Fitting a nanobody to superoxide reductase

A phenylalanine in a short helix near the N terminus of superoxide reductase was the most distinctive residue of this site. The starting nanobody surrounded it with framework and loop side chains, while also reaching across the neighbouring strands. All the structures and binding effects here came from computation rather than measurement.

Target sequence: MDFTTLMKSPEAEGKEKHVPVIERGSGHGGTHDNVVIVTIGKETPHPNTLEHHISWVELYGIKKENDQVIFIGRAEFTPTVTEPTATFKVLEMEQFKALGAVSYCNLHGLWKNTFEL

Starting nanobody: QVQLQESGGGLVQPGGSLTLSCAASGYINKIIIHGWFRQAPGKENEGVAAIIVISQTTTYADSVKGRFTISRDNAKDTVYLRMNSLKPEDTAIYYCASLVFRSSPLGEEEYWGQGTQVTVSS

The two are predicted to dock like this:
Amino acid sequence: MDFTTLMKSPEAEGKEKHVPVIERGSGHGGTHDNVVIVTIGKETPHPNTLEHHISWVELYGIKKENDQVIFIGRAEFTPTVTEPTATFKVLEMEQFKALGAVSYCNLHGLWKNTFEL
Amino acid sequence: QVQLQESGGGLVQPGGSLTLSCAASGYINKIIIHGWFRQAPGKENEGVAAIIVISQTTTYADSVKGRFTISRDNAKDTVYLRMNSLKPEDTAIYYCASLVFRSSPLGEEEYWGQGTQVTVSS
Repeated sequence: MDFTTLMKSPEAEGKEKHVPVIERGSGHGGTHDNVVIVTIGKETPHPNTLEHHISWVELYGIKKENDQVIFIGRAEFTPTVTEPTATFKVLEMEQFKALGAVSYCNLHGLWKNTFEL
Repeated sequence: QVQLQESGGGLVQPGGSLTLSCAASGYINKIIIHGWFRQAPGKENEGVAAIIVISQTTTYADSVKGRFTISRDNAKDTVYLRMNSLKPEDTAIYYCASLVFRSSPLGEEEYWGQGTQVTVSS
């Protein structure tokens, strides 16, 4: 059995196109590290038409203490109007040891990534 | 460790309905997503439906949209697949699966049930 027929990971594509790329942003001046940026199509632009687009992305945190998964937020993207990128200001980011993201392409389904903090 | 047990498979006539259940046990508070998969004889496995546990977001394969509904009872840690308007093409072994984000080392782990047969007789 193969979970990748439902949700794909970075290994399923050679150049990033569907995988949500998770990055830590910095505040003005680069000293406050509570910003998380999630971008789909960063390396290889994804189509952005009514027929083929990235519909949404969800961001999760994994807590240091007990591996509890916390839903951080969701961004929906309007095809032809919004580039598939989202920025989250994360409260108490030090509580997390990792972030996870899931994005959805209306033709190619769910895609996931993780980011170590 | 997560353990998954499917139930509810069986024989049904075309146009009929069936509900599959997947009971999860063990260390379940790390589960991110549950999925239902199916494998017909001589075919590759197909993801049919997914539910993201904490957000309740659902997705479906095009082949089952409008006919199948995935849901989760958080109190019972049980995921359901309600299948309506069944067709002979839906005949398959249906597997429940879950994905857990792992922190050490960072990655994911998959857990699978043993499968339950659904047969849609023509």

Numbering runs sequentially along each chain, without an antibody scheme. Each design added a mutation to the reference, meaning the best nanobody so far, and was kept only if it did better.

Against the target, K30R made for an unchanged binder in the prediction. In CDR1, the original lysine formed a salt bridge with target Asp67, and arginine did the same. Either long, positive side chain apparently suited that carboxylate.

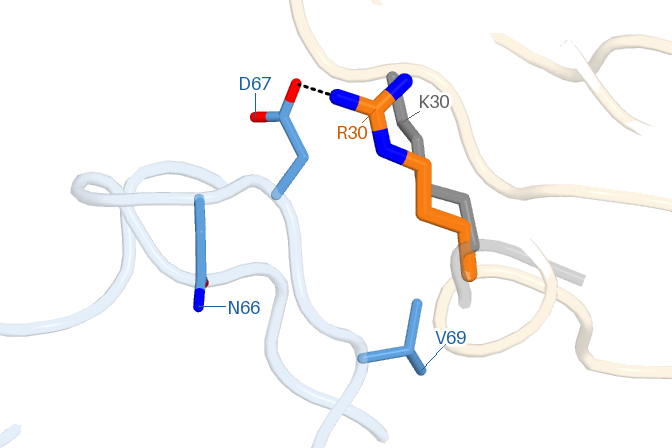
K30R near target Asn66, Asp67 and Val69, with the old side chain gray, the new one orange and target residues blue. The close-ups each come from a single predicted structure, whose polar contacts are dashed; the text goes by what most predictions agree on, which may be fewer bonds.

With A50P, binding was expected to decrease relative to the reference. This CDR2 alanine rested against target Leu6, whereas proline met Leu110 instead. Despite some gains elsewhere, framework residues Phe37 and Asn45 lost contacts with the target's first few residues. The rigid ring may have disturbed how the nanobody sat on the helix.

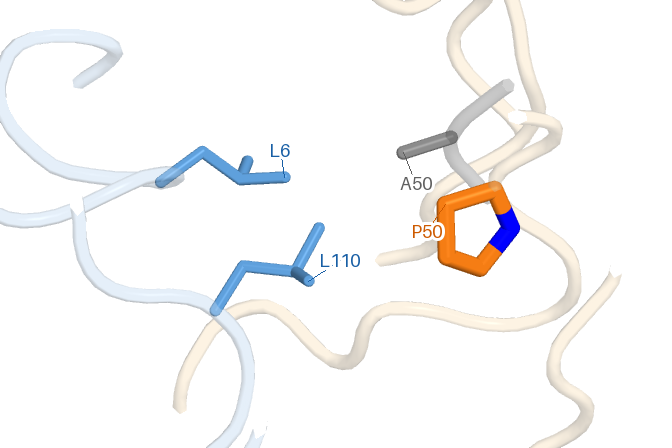
A50P with target Leu6 and Leu110.

When introduced into CDR1, G35A had no real effect on predicted binding. Glycine only grazed target Leu6, and the added methyl reached Phe3. Nanobody Asn45 lost its hydrogen bond to the backbone of target Asp2, so small gains and losses may have cancelled.

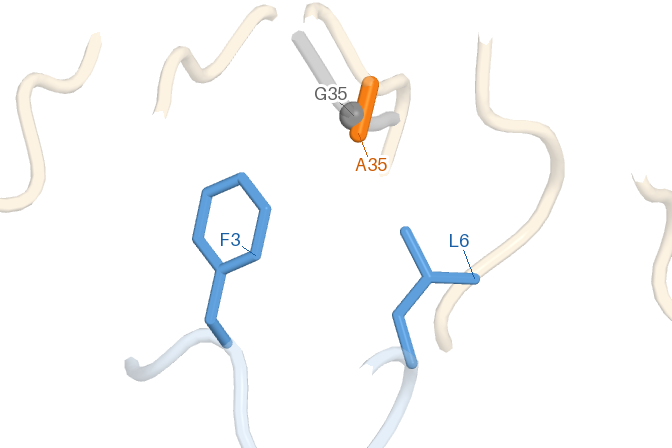
G35A beside target Phe3 and Leu6.

The nanobody bearing A97W was predicted to stick to the target less well than the reference. Alanine, at the base of CDR3, touched target Phe3. Tryptophan lay against Met7 instead, and nanobody Phe37 also lost Phe3. The indole was probably too large for the space around that ring.

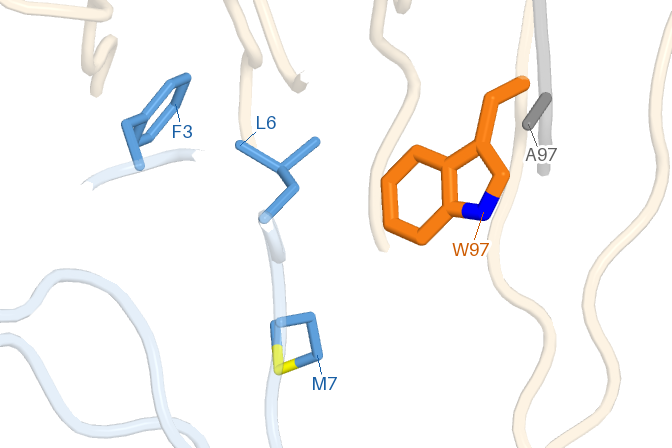
A97W among target Phe3, Leu6 and Met7.

G35P made for a binder of about the same computed strength. Proline contacted both Phe3 and Leu6 of the target, where glycine had hardly reached Leu6. As with alanine, a small nonpolar group fitted here without bringing a benefit.

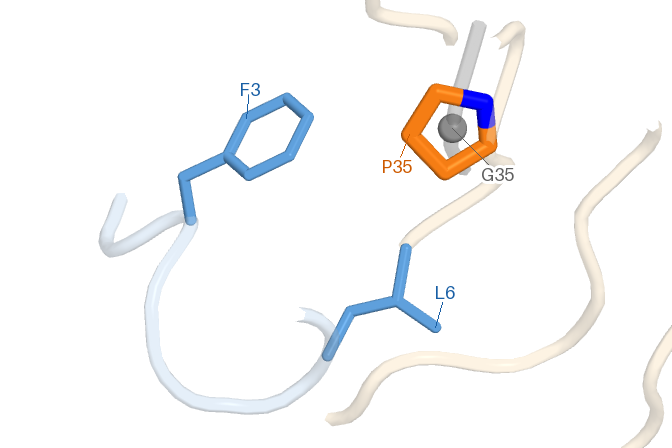
G35P next to target Phe3 and Leu6.

Once E110Q was made, binding was expected to fall below that of the reference. The CDR3 glutamate lay against target Phe3. Glutamine kept that contact and added hydrogen bonds to Asp2 and the Phe3 backbone, which looked attractive locally. However, nanobody Asn45, Ala50 and Thr59 lost contacts with target Asp2, Leu6 and Leu110, respectively, perhaps outweighing the new bonds.

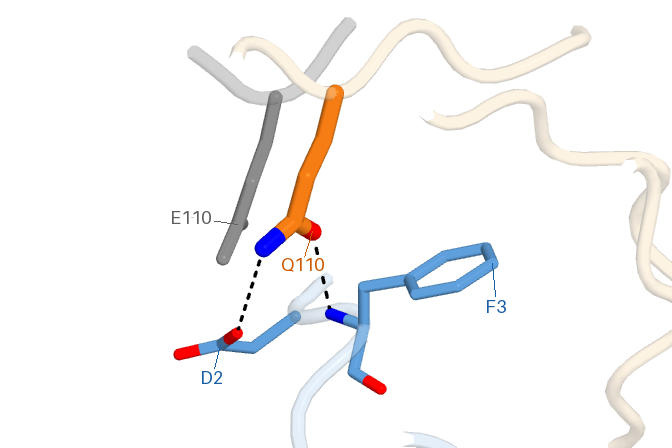
E110Q with target Asp2 and Phe3.

Introducing I54K improved predicted binding, and this design became the reference. The CDR2 isoleucine had sat against target Tyr60 and Phe71, while lysine touched Val69. No new salt bridge appeared, and the contacts did not explain the gain. A flexible, charged residue may simply have suited this spot better than a branched hydrophobic one.

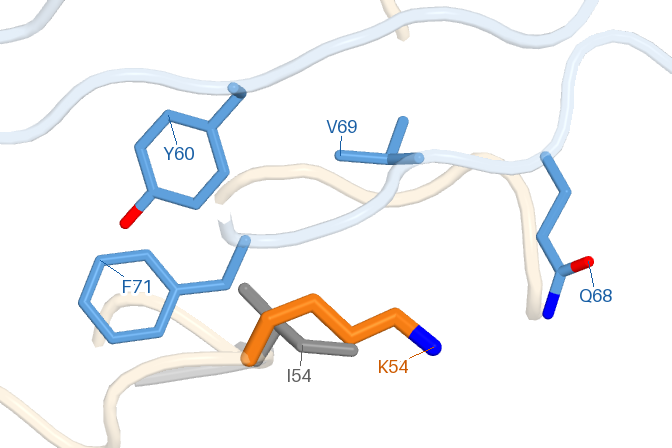
I54K near target Tyr60, Val69 and Phe71.

With F101W added, the nanobody was predicted to hold the target better than the reference, and this mutation was also carried forward. In CDR3, phenylalanine touched target Ile62 and Thr114. Tryptophan kept both and extended to Tyr60 and Gly100, while nanobody Lys54 also met Tyr60. Glycine has no side chain, so it likely left room on the strand surface for the broader ring.

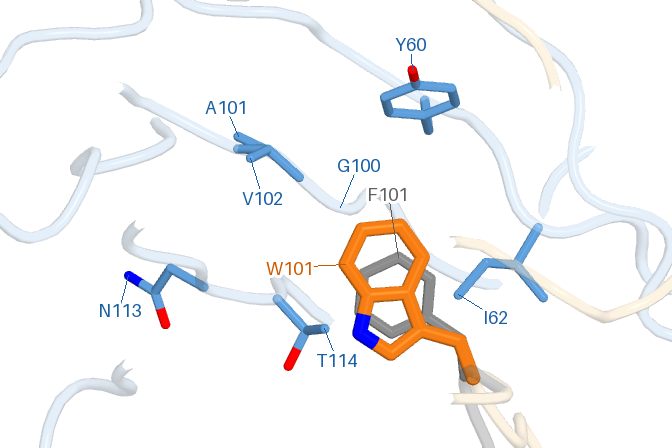
F101W with target Tyr60, Ile62, Gly100 and Thr114.

Against the target, R102Y left modelled binding about where it was. Both arginine and tyrosine at this CDR3 position only brushed target Asp67, so the positive charge seemed to have contributed little.

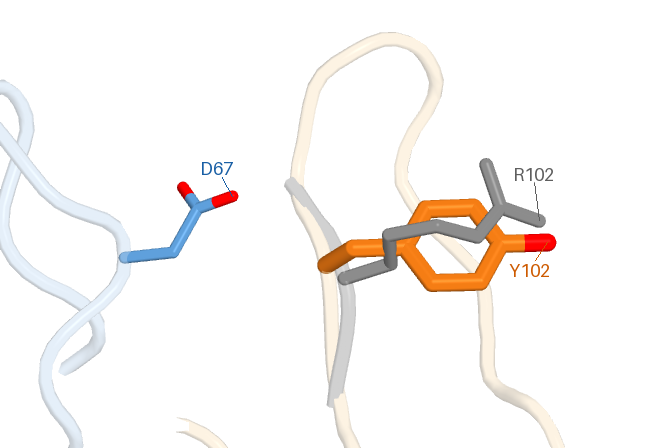
R102Y near target Asp67.

For the N29Q design, binding was expected to stay level with the reference. The CDR1 asparagine skimmed target Gln68 and Val69, and the longer glutamine settled against Gln68. That modest polar contact apparently added little.

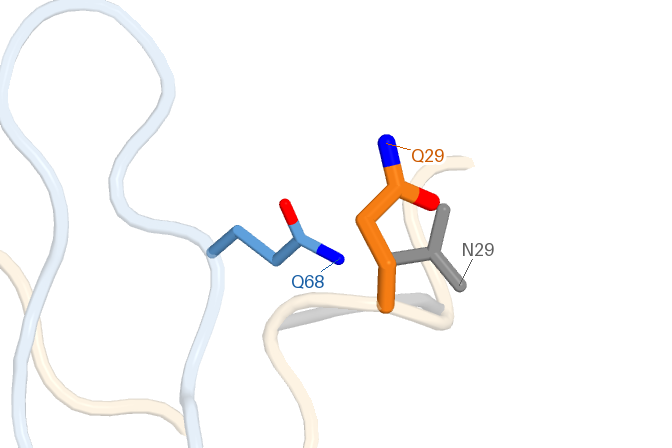
N29Q beside target Gln68.

When introduced into the nanobody, G35D severely impaired predicted binding. Glycine had been just within reach of target Leu6, but aspartate found no stable partner. Hydrogen bonds from nanobody Asn45 to target Asp2 and from nanobody Gly47 to target Thr5 disappeared. Since alanine and proline were tolerated, the likely problem was placing a charge in a tight, nonpolar space.

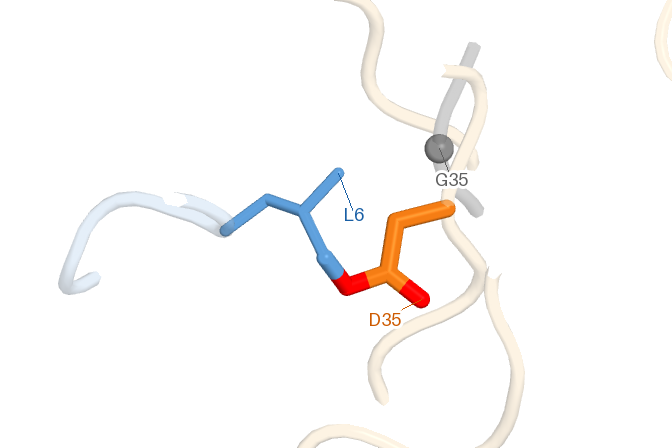
G35D with target Leu6.

The design bearing S98K was predicted to stick about as well as the reference. Neither serine nor lysine at this CDR3 position had more than a glancing contact with target Phe3. The side chain probably pointed away from the interface, which would explain why a charge was tolerated here.

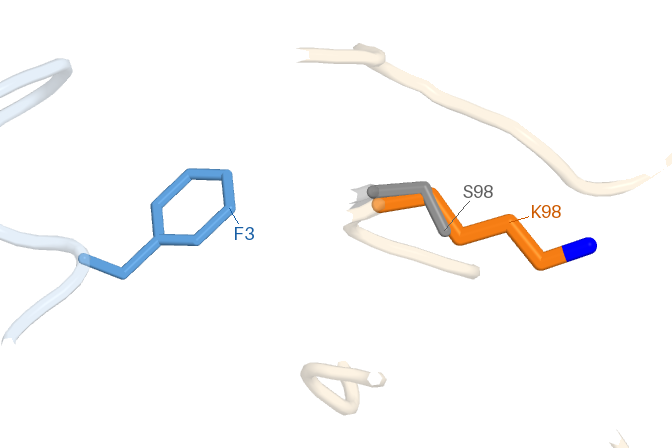
S98K near target Phe3.

I33W made for a much worse binder in the model. Tryptophan touched target Phe3 and Met7, just as the CDR1 isoleucine had. Elsewhere, nanobody Asn45 lost its hold on target Asp2, and nanobody Ile52 lost target Val102. The extra bulk may have wedged the surfaces apart without reaching any new partner.

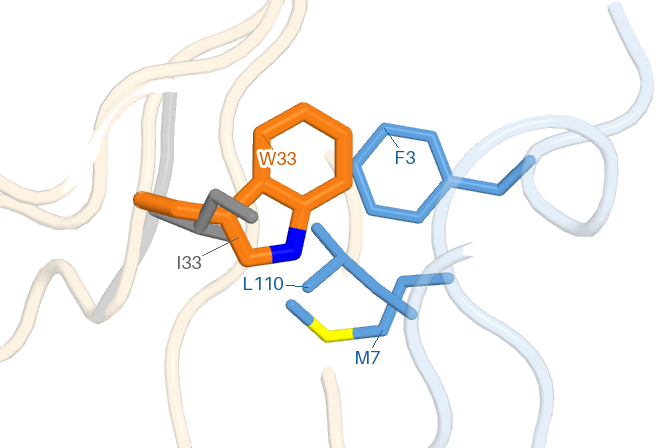
I33W among target Phe3, Met7 and Leu110.

With W101I, binding was expected to drop relative to the reference. Isoleucine retained target Ile62 but gave up the tryptophan's contacts with Tyr60, Gly100 and Thr114. Nanobody Ser55 also lost a hydrogen bond to Tyr60. Together with F101W, this suggested that the patch rewarded a wide, flat ring more than hydrophobicity alone.

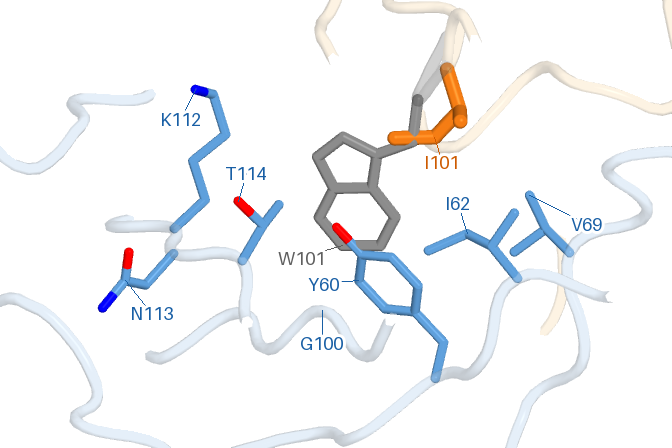
W101I with target Tyr60, Ile62, Gly100 and Thr114.

Introducing A97G had little effect on computed binding. Removing the methyl loosened the contact with target Phe3, but the nanobody tolerated it. Set beside A97W, this implied that leaving room here mattered more than the methyl itself.

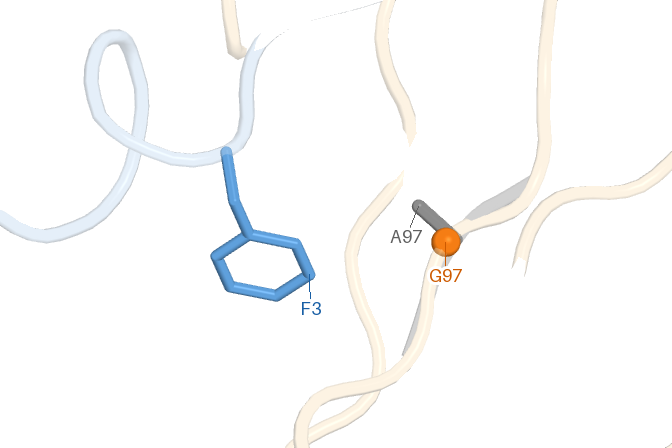
A97G beside target Phe3.

The nanobody carrying S103Y was predicted to bind less well than the reference. The CDR3 serine hydrogen bonded to target Asp67, including through its backbone. Tyrosine stayed against Lys97 but traded Asp67 for a hydrogen bond to Glu116. The short serine probably held the loop close to Asp67 in a way the larger ring could not.

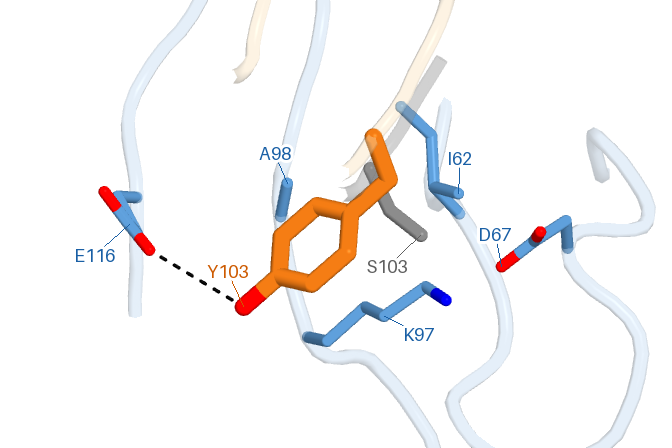
S103Y with target Asp67, Lys97 and Glu116.

Against the target, I52F made for a better predicted binder and became the reference. The CDR2 isoleucine touched target Trp56 and Val102. Phenylalanine left Trp56, kept Val102 and reached Met7 and Leu110, plausibly filling a hydrophobic space between helix and strands. The gain came even though nanobody Lys30 lost its salt bridge with target Asp67.

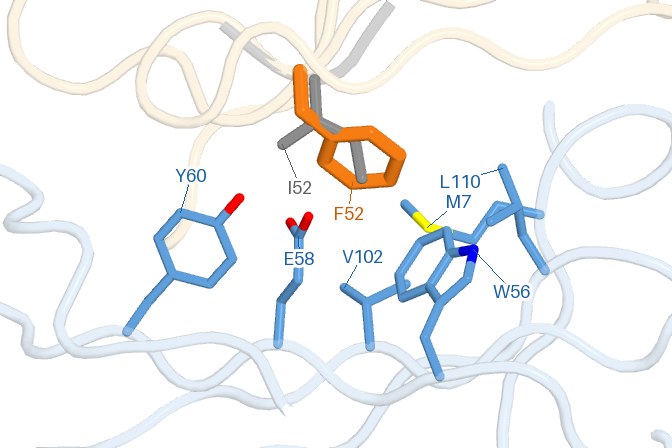
I52F among target Met7, Trp56, Val102 and Leu110.

The best design overall combined I54K, F101W and I52F. It was predicted to bind far better than the starting nanobody, with a confidently modelled interface.

Final nanobody: QVQLQESGGGLVQPGGSLTLSCAASGYINKIIIHGWFRQAPGKENEGVAAIFVKSQTTTYADSVKGRFTISRDNAKDTVYLRMNSLKPEDTAIYYCASLVWRSSPLGEEEYWGQGTQVTVSS

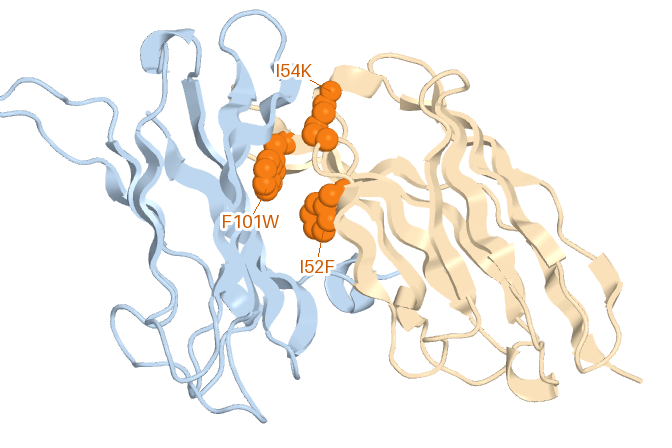
The final complex, with the target pale blue, the nanobody pale orange and side chains that differ from the start as orange spheres.

For this target, the predictions favored a close, largely nonpolar fit around Phe3, Leu6 and Met7. Nanobody Ile33, Phe37, Ala50, Leu99 and Trp112 helped supply it, with small uncharged residues at positions 35 and 97. Large aromatics were favored over the strands: phenylalanine at 52 against target Val102 and Leu110, and tryptophan at 101 across target Tyr60, Ile62, Gly100 and Thr114. Lysine was preferred to isoleucine at 54, and serine to tyrosine at 103, facing target Asp67. Polar contacts from nanobody Asn45, Ser55, Thr57 and Glu108 also persisted, although those positions were never varied.

The predictions argued against tryptophan at 33 or 97, proline at 50, aspartate at 35, isoleucine at 101 and glutamine at 110. They favored adding bulk where the target offered room, while leaving the fit around its N-terminal helix undisturbed.